Interviewer: The target is the arsenical resistance operon repressor ArsD from Enterococcus, possibly just one domain of it: MIKLECFILSENFSSNIDFEIFESINNNVFKENYFLIKGESLETHIIFLDEDKKSLVNNRKVQKYYDENDVSVFPLVLLNDEIISRGRFLSSGELADILDIGLSTQQNPELENE

The starting binder is a nanobody: QVQLVESGGGLVQAGGSLRLSCAASGSIANIFNPGWYRQAPGKQRELVATIIFGKLLLYADSVKGRFTISRDNAKNTVYLQMNSLKPEDTAVYYCRHKKRVGGIDVAYWGQGTQVTVSS

Predicted starting complex, target first:
Amino acid sequence: MIKLECFILSENFSSNIDFEIFESINNNVFKENYFLIKGESLETHIIFLDEDKKSLVNNRKVQKYYDENDVSVFPLVLLNDEIISRGRFLSSGELADILDIGLSTQQNPELENE
Amino acid sequence: QVQLVESGGGLVQAGGSLRLSCAASGSIANIFNPGWYRQAPGKQRELVATIIFGKLLLYADSVKGRFTISRDNAKNTVYLQMNSLKPEDTAVYYCRHKKRVGGIDVAYWGQGTQVTVSS
């Protein structure tokens, strides 16, 4: 079981291609295809802390950064409750390595809403 | 009604290349999540490569680094470029699309194209 969590502060958040990729893996269509290839489930969460502070109760490491008001460390990315990235989202290559899959992105993606 | 027609299969020597095509026609508005599956004799059909949300390309471990899925929206055609082919790649290859109809995802399949890789 892999759990990936991304903790974000809206005040200094700027969407980019890496975040858009994480949003895509956070969708049931991706998780269904992941299961077909790996035989395992994937758990993902995207958490905007200034909108949903309940998640801090279960994430003491994130709580510490949030209480210290160090906004520069966000976004924080956790793999199975361990921080693996600070101040940036994971690249598609990093996600592919973590998930142990062949994953790449198209240069000119087409609009598919699933 | 969605129709999918695969082409480009055939006989090739190990180490060779083939490019499969899957042309979609009919009621193709809102088709999504195109993919290639394959089925070898006596085996279950398995996912080979798929496109998710028009941008994420996902591959089975046995083909990553050798196969590339792509799409040409102007032609409503999905491709599978197969390089460094091995005898283990011998199978009937099927194209699949999904279409959301009334909140339900419906799968559409082509009739398949044979790929045979000789040693």
């Amino acid at each position: 079981m892999i759990k990936l969590e991304c903790f974000i502060l809206s005040e200094n958040f700027s969407s980019n291609i890496d975040f858009e990729i994480f949003e895509s893996i956070n969708n049931n269509v991706f998780k269904e295809n992941y299961f077909l290839i790996k035989g395992e489930s994937l758990e993902t969460h995207i958490i905007f802390l200034d909108e949903d502070k309940k998640s801090l109760v279960n994430n003491r490491k994130v709580q510490k950064y949030y209480d210290e008001n160090d906004v520069s460390v966000f976004p924080l990315v956790l793999l199975n409750d361990e921080i693996i990235s600070r101040g940036r989202f994971l690249s598609s290559g990093e996600l592919a390595d973590i998930l142990d899959i062949g994953l790449s992105t198209q240069q000119n993606p087409e609009l598919e809403n699933e | 009604q969605v129709q999918l027609v695969e082409s480009g299969g055939g006989l090739v020597q190990a180490g060779g290349s083939l490019r499969l095509s899957c042309a979609a026609s009919g009621s193709i508005a809102n088709i999504f999540n195109p993919g290639w599956y394959r089925q070898a004799p006596g085996k279950q059909r398995e996912l080979v490569a798929t496109i998710i949300f028009g941008k994420l390309l996902l591959y089975a471990d046995s083909v990553k680094g050798r196969f590339t899925i792509s799409r040409d929206n102007a032609k409503n055609t999905v491709y599978l470029q197969m390089n460094s082919l091995k005898p283990e790649d011998t199978a009937v290859y099927y194209c699949r699309h999904k279409k959301r109809v009334g909140g339900i995802d419906v799968a559409y399949w082509g009739q398949g194209t044979q790929v045979t890789v000789s040693s």

Where do they meet?

Designer: Mostly along the binder's CDR2 and nearby framework. The binder's L47, I52, L56 and L58 lie against a largely helical patch that includes the target's I21, F30, L36 and I37. Binder residues 55, 57 and 59 form backbone hydrogen bonds with the target's Q106, S104 and G102. Numbering runs sequentially along each chain, without an antibody scheme. All structures and changes in binding here are predictions, and none is a measurement.

Interviewer: With that design as the baseline, what does the binder mutation F53Y do?

Designer: It is predicted to be tolerated, with no real change, so F53 stays. Both rings rest against the target's S24 and N27. Tyrosine adds contact with V29 and a hydrogen bond to N27, but a backbone hydrogen bond to E114 disappears. These differences may cancel.

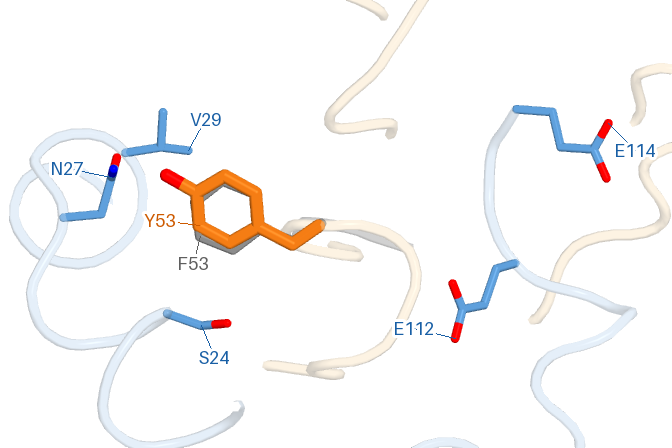
F53Y, with the old side chain gray, the new one orange, and target residues including S24, N27 and V29 blue. The close-ups each come from a single predicted structure, whose polar contacts are dashed; the description keeps to bonds found in a majority of the models.

Interviewer: What about F32L/L58N?

Designer: That is a large predicted loss. In the baseline, F32 touches the target's E114, while L58 sits among its N33, I37 and I101. The variant cannot be placed reliably, and this trial alone cannot apportion the blame.

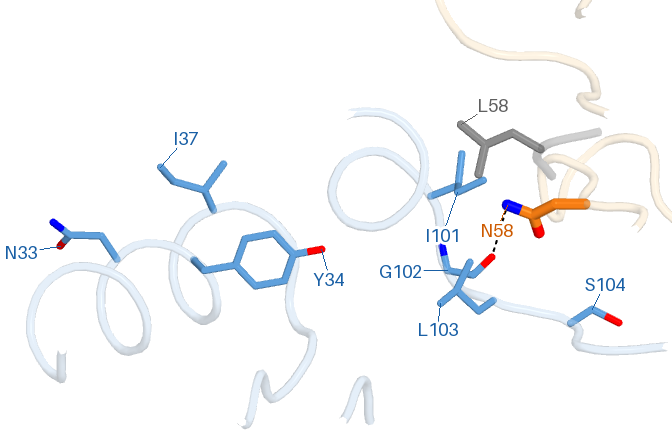
L58N beside the target's N33, I37 and I101.

Interviewer: And reversing a charge with K55E?

Designer: The calculation disfavors it. K55 bonds to the target's Q106 through its backbone, which glutamate could also do, yet no dependable binding mode emerges. The target's E20 is nearby, so repulsion between acids is a plausible cause.

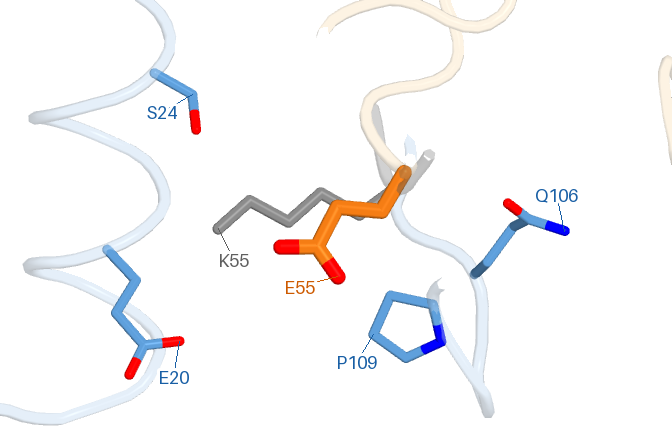
K55E laid onto the baseline pose, near the target's E20 and Q106.

Interviewer: How does F53H/Y59R fare?

Designer: It is predicted to be very damaging. The pair replaces the ring against the target's S24 and N27 along with the tyrosine lying over its G102. The modelled complex becomes uncertain, and either mutation could be responsible.

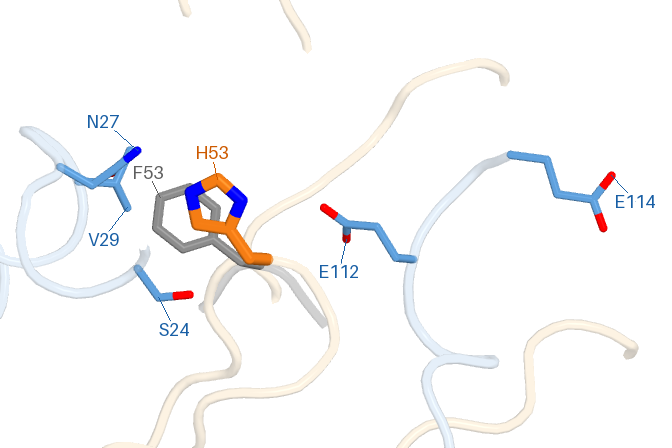
F53H near the target's S24, N27 and V29.

Interviewer: What happens with L56Q?

Designer: A large loss is predicted. L56 nestles against the target's I21, S24 and L103, a mostly hydrophobic setting. Glutamine has no reliable pose, probably because its amide would give up water there without finding enough hydrogen-bonding partners.

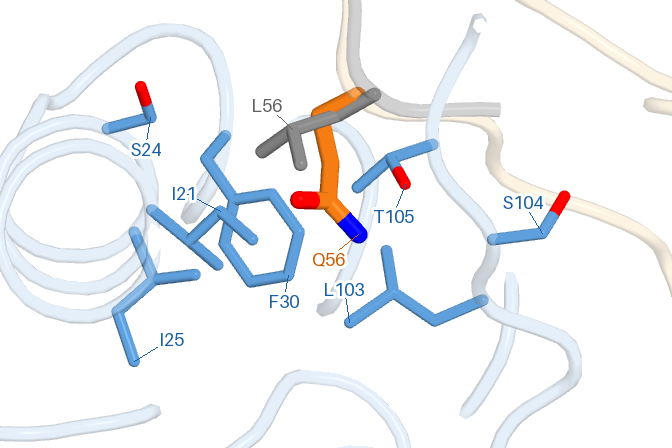
L56Q overlaid on the baseline pose, among the target's I21, S24 and L103.

Interviewer: And L58N by itself?

Designer: It is strongly disfavored, again with no trustworthy placement. Asparagine is shorter and more polar than leucine, so it presumably cannot cover the target's I37 and I101 as well. This mutation suffices for a loss like that of F32L/L58N, leaving the effect of F32L unknown.

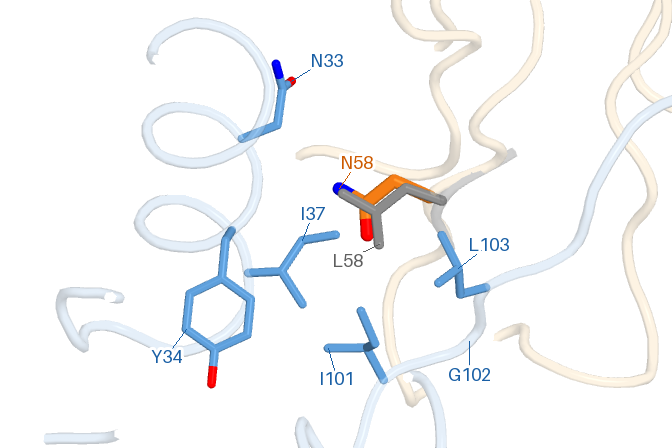
L58N laid onto the baseline pose, beside the target's N33, I37 and I101.

Interviewer: What does adding a side chain with G54L do?

Designer: The prediction is essentially neutral, and glycine is kept. G54 only grazes the target's Q106, P109 and E112, whereas leucine leans on E112. Elsewhere, the binder's N33 gains a hydrogen bond to the target's N33, and the binder's K64 a salt bridge to D100. There seems to be room for leucine, but no net reward.

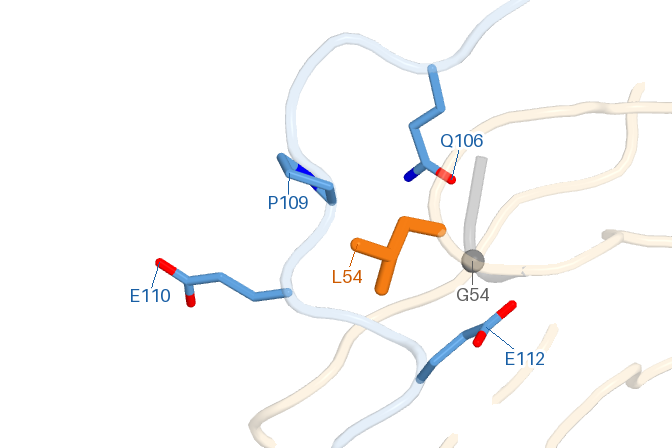
G54L near the target's Q106, P109 and E112.

Interviewer: What about Y59R alone?

Designer: It gives a large predicted loss. Y59 lies over the target's G102 and bonds to it backbone to backbone, while the arginine variant cannot be positioned with confidence. A flat ring may cover that glycine better than a flexible, charged chain. F53H therefore need not be behind the earlier paired loss.

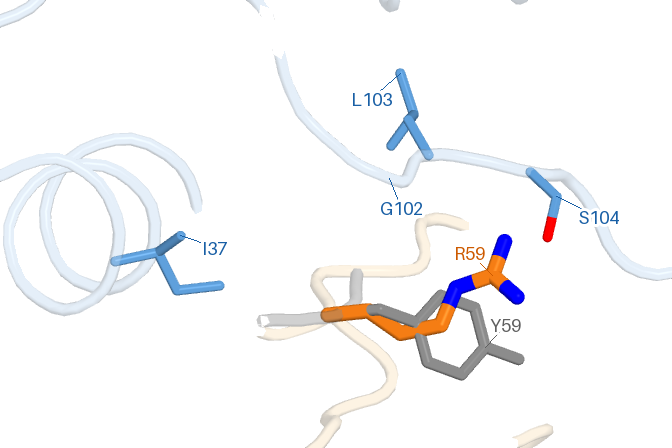
Y59R overlaid on the baseline pose, near the target's G102, L103 and S104.

Interviewer: And F53I/Y59W?

Designer: The pair is predicted to be damaging. It removes the ring beside the target's S24 and N27 and enlarges the one over G102. With the resulting pose in doubt, the contacts cannot say which matters.

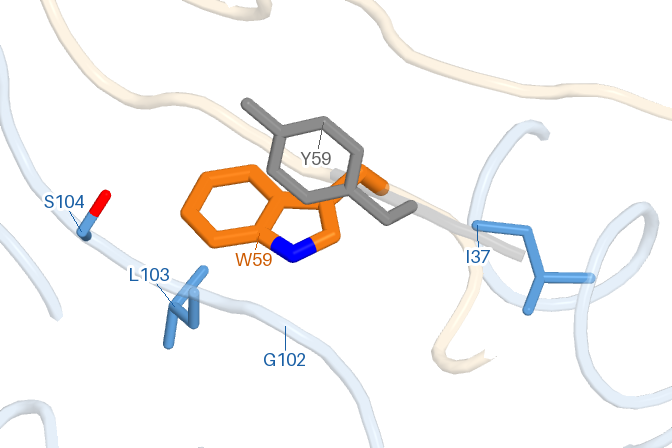
Y59W near the target's I37, G102 and S104.

Interviewer: How does L58R compare with the baseline?

Designer: It is a predicted loss, with no settled binding mode. Arginine would bring a charge to where leucine meets the target's I37 and I101. Together with L58N, this suggests that the position needs a nonpolar side chain.

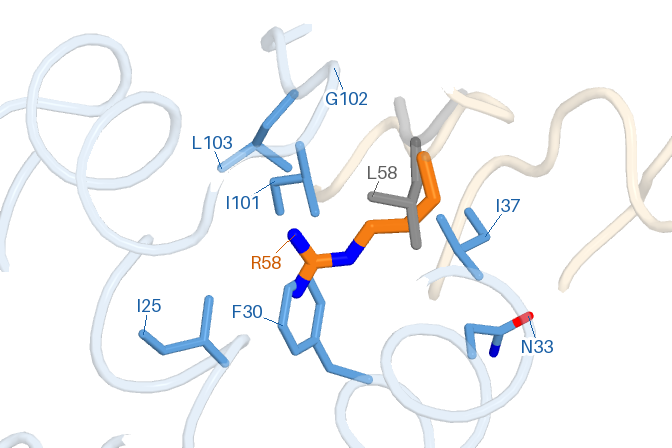
L58R laid onto the baseline pose, among the target's F30, I37 and I101.

Interviewer: What about T50Q?

Designer: The calculation heavily disfavors it. T50 sits against the target's N33, and the longer glutamine leaves the complex poorly defined. Crowding is one possibility, though the contacts do not establish it.

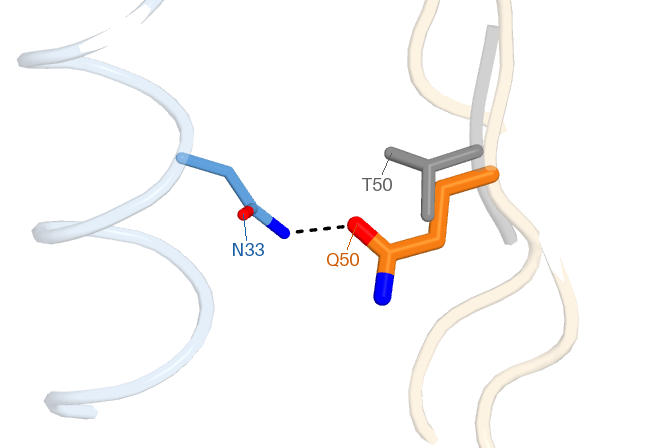
T50Q beside the target's N33.

Interviewer: And K55R?

Designer: That is a predicted gain, and it becomes the baseline. Arginine keeps the backbone bond to the target's Q106, adds contact with I17 and P109, and forms a salt bridge with E20. Its longer reach and broad charged tip probably help it engage E20, which also fits the loss with glutamate. Elsewhere, the binder's K64 pairs with the target's D100, and the binder's D61 no longer sits close to that like charge.

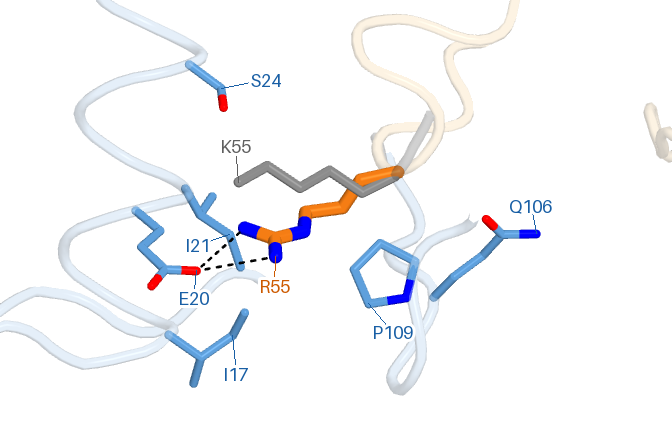
K55R with the target's I17, E20, Q106 and P109.

Interviewer: On that baseline, what does F53W do?

Designer: It is predicted to be damaging, so phenylalanine remains. Tryptophan keeps contact with the target's N27 and reaches V29, but leaves S24. Since the tolerated tyrosine retains S24, the larger ring system may simply fit less well.

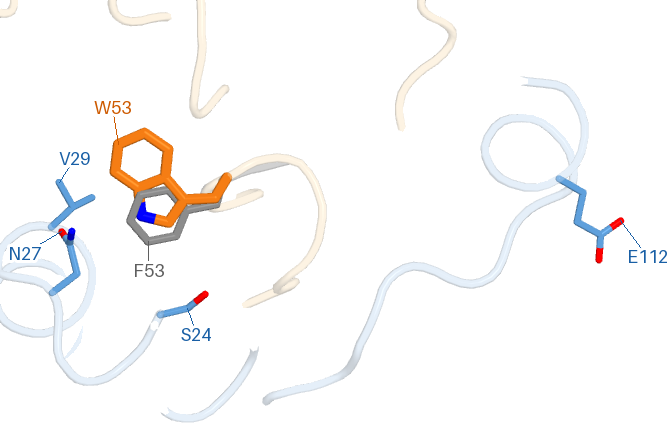
F53W near the target's S24, N27 and V29.

Interviewer: What about N33D/P34E in CDR1?

Designer: The pair is predicted to be advantageous and is carried forward. The binder's N33 only brushes the target's V29 and N33, whereas D33 hydrogen-bonds to that asparagine, whose amide is a natural partner for a carboxylate. The binder's F32 also settles against V29. Position 34 has no lasting target contact before or after, but could influence the loop's shape, so neither mutation gets sole credit.

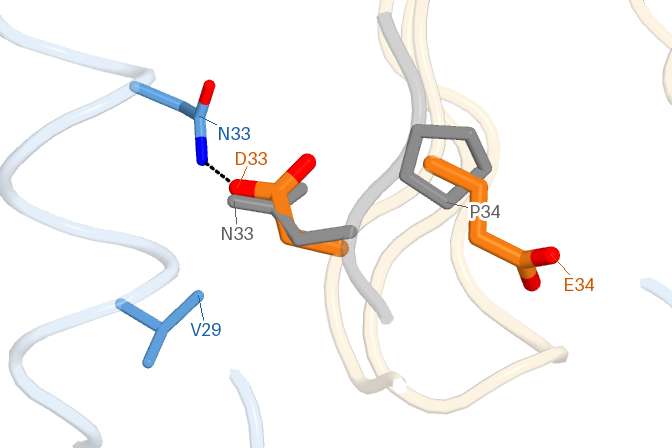
N33D/P34E with the target's V29 and N33.

Interviewer: And removing a side chain with L57G?

Designer: It is favored by the calculation and joins the baseline. Leucine's contacts with the target's S104 and Q106 go, but the backbone bond to S104 survives. The binder's Y59 now touches and hydrogen-bonds to S104, and its K64 bonds to the target's D100 backbone. Meanwhile, the binder's I52 and L56 lose contact with the target's N33 and S24, respectively. Removing leucine may give Y59 room to settle against the target strand.

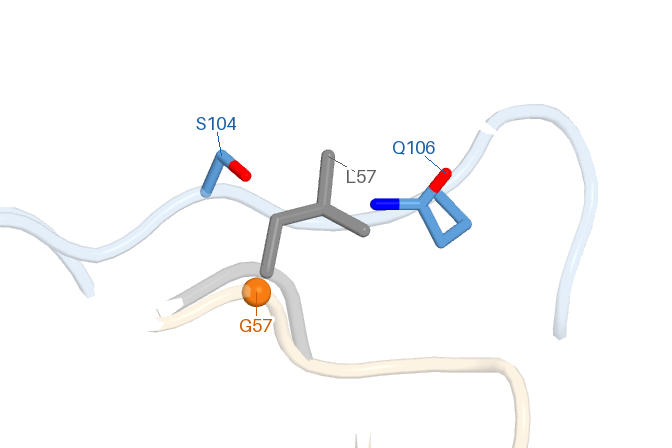
L57G beside the target's S104 and Q106.

Interviewer: How does I52T/Y59L fare?

Designer: It brings a large predicted loss. T52 keeps isoleucine's contact with the target's V29 but loses F30. L59 retains the contact and backbone bond with G102, but loses tyrosine's interactions with S104. The binder's F53 also leaves the target's S24 and V29. New contacts from the binder's D33, T50 and L56 evidently do not compensate, and the two mutations' shares cannot be separated.

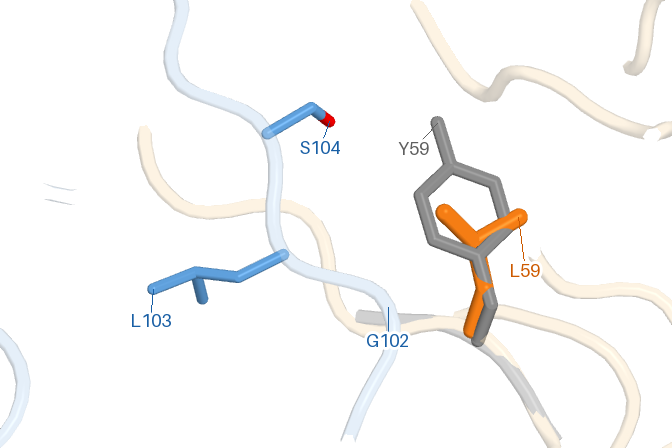
Y59L near the target's G102, L103 and S104.

Interviewer: What about I104V in CDR3?

Designer: No appreciable change is predicted, and isoleucine stays. Neither side chain makes persistent contact with the target, so trimming it probably leaves the interface undisturbed.

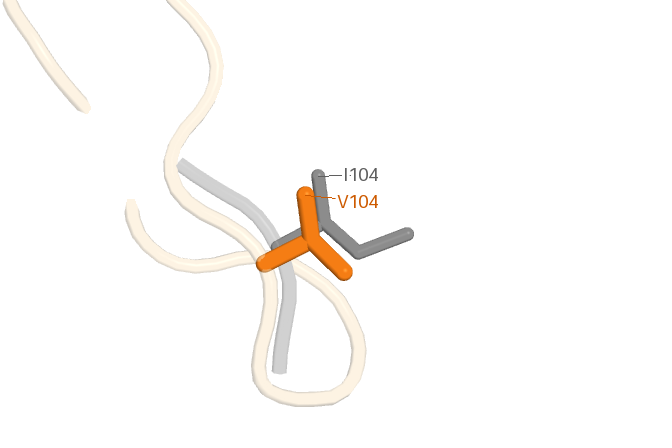
I104V, with no target residue close enough to be drawn.

Interviewer: And L56N/Y59G?

Designer: That is predicted to be severely damaging. In the baseline, L56 meets the target's F30 and L103, and Y59 covers G102 and S104. The variant has no credible pose. Losing either nonpolar surface could explain this, in keeping with L56Q and Y59R.

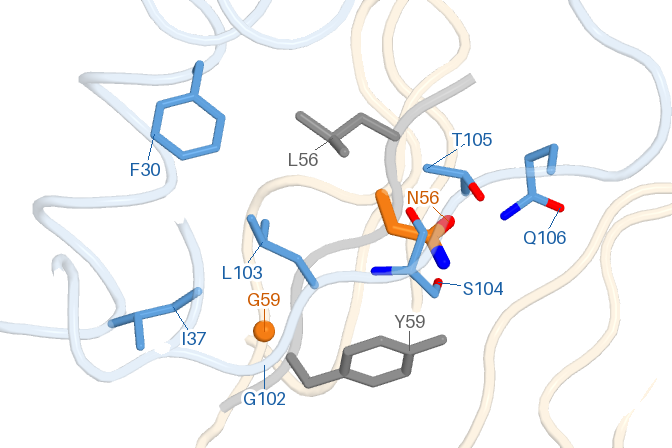
L56N/Y59G overlaid on the baseline pose, near the target's F30, G102, L103 and S104.

Interviewer: Which design comes out best overall?

Designer: The one carrying N33D/P34E/K55R/L57G. It shows a large predicted gain over the start, and its interface is modelled with confidence.

Its sequence is: QVQLVESGGGLVQAGGSLRLSCAASGSIANIFDEGWYRQAPGKQRELVATIIFGRLGLYADSVKGRFTISRDNAKNTVYLQMNSLKPEDTAVYYCRHKKRVGGIDVAYWGQGTQVTVSS

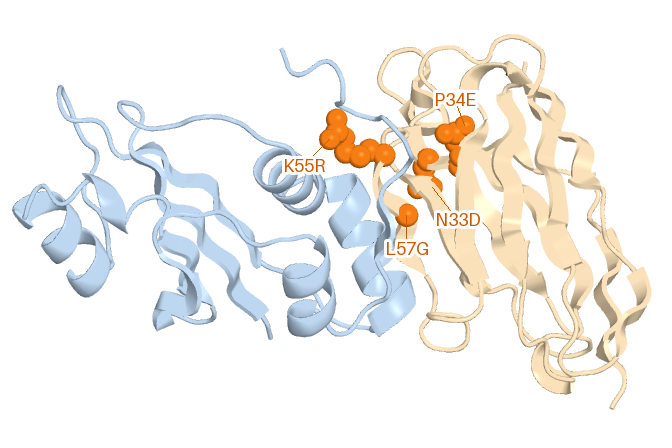
The final complex, with the target pale blue, the binder pale orange, and side chains that differ from the start as orange spheres.

Interviewer: What does this target want from a binder?

Designer: The predictions favor a hydrophobic center beside a backbone pairing. The binder's L56 and L58 cover the target's F30 and L103, with L58 also reaching I37, supported by L47 and I52. Binder positions 55, 57 and 59 pair with the target's Q106, S104 and G102. Along that stretch, glycine is preferred to leucine at 57, and tyrosine suits 59. Phenylalanine or tyrosine fits at 53, against the target's S24, N27 and V29.

Around that center, they favor complementary polar groups: the binder's R55 facing the target's E20, D61 facing K38, and K64 facing D100. The binder's D33, favored together with E34, bonds to the target's N33.

The calculations argue against polar or charged replacements at binder positions 56 and 58, glutamate at 55, arginine at 59, and added bulk in the form of glutamine at 50 or tryptophan at 53.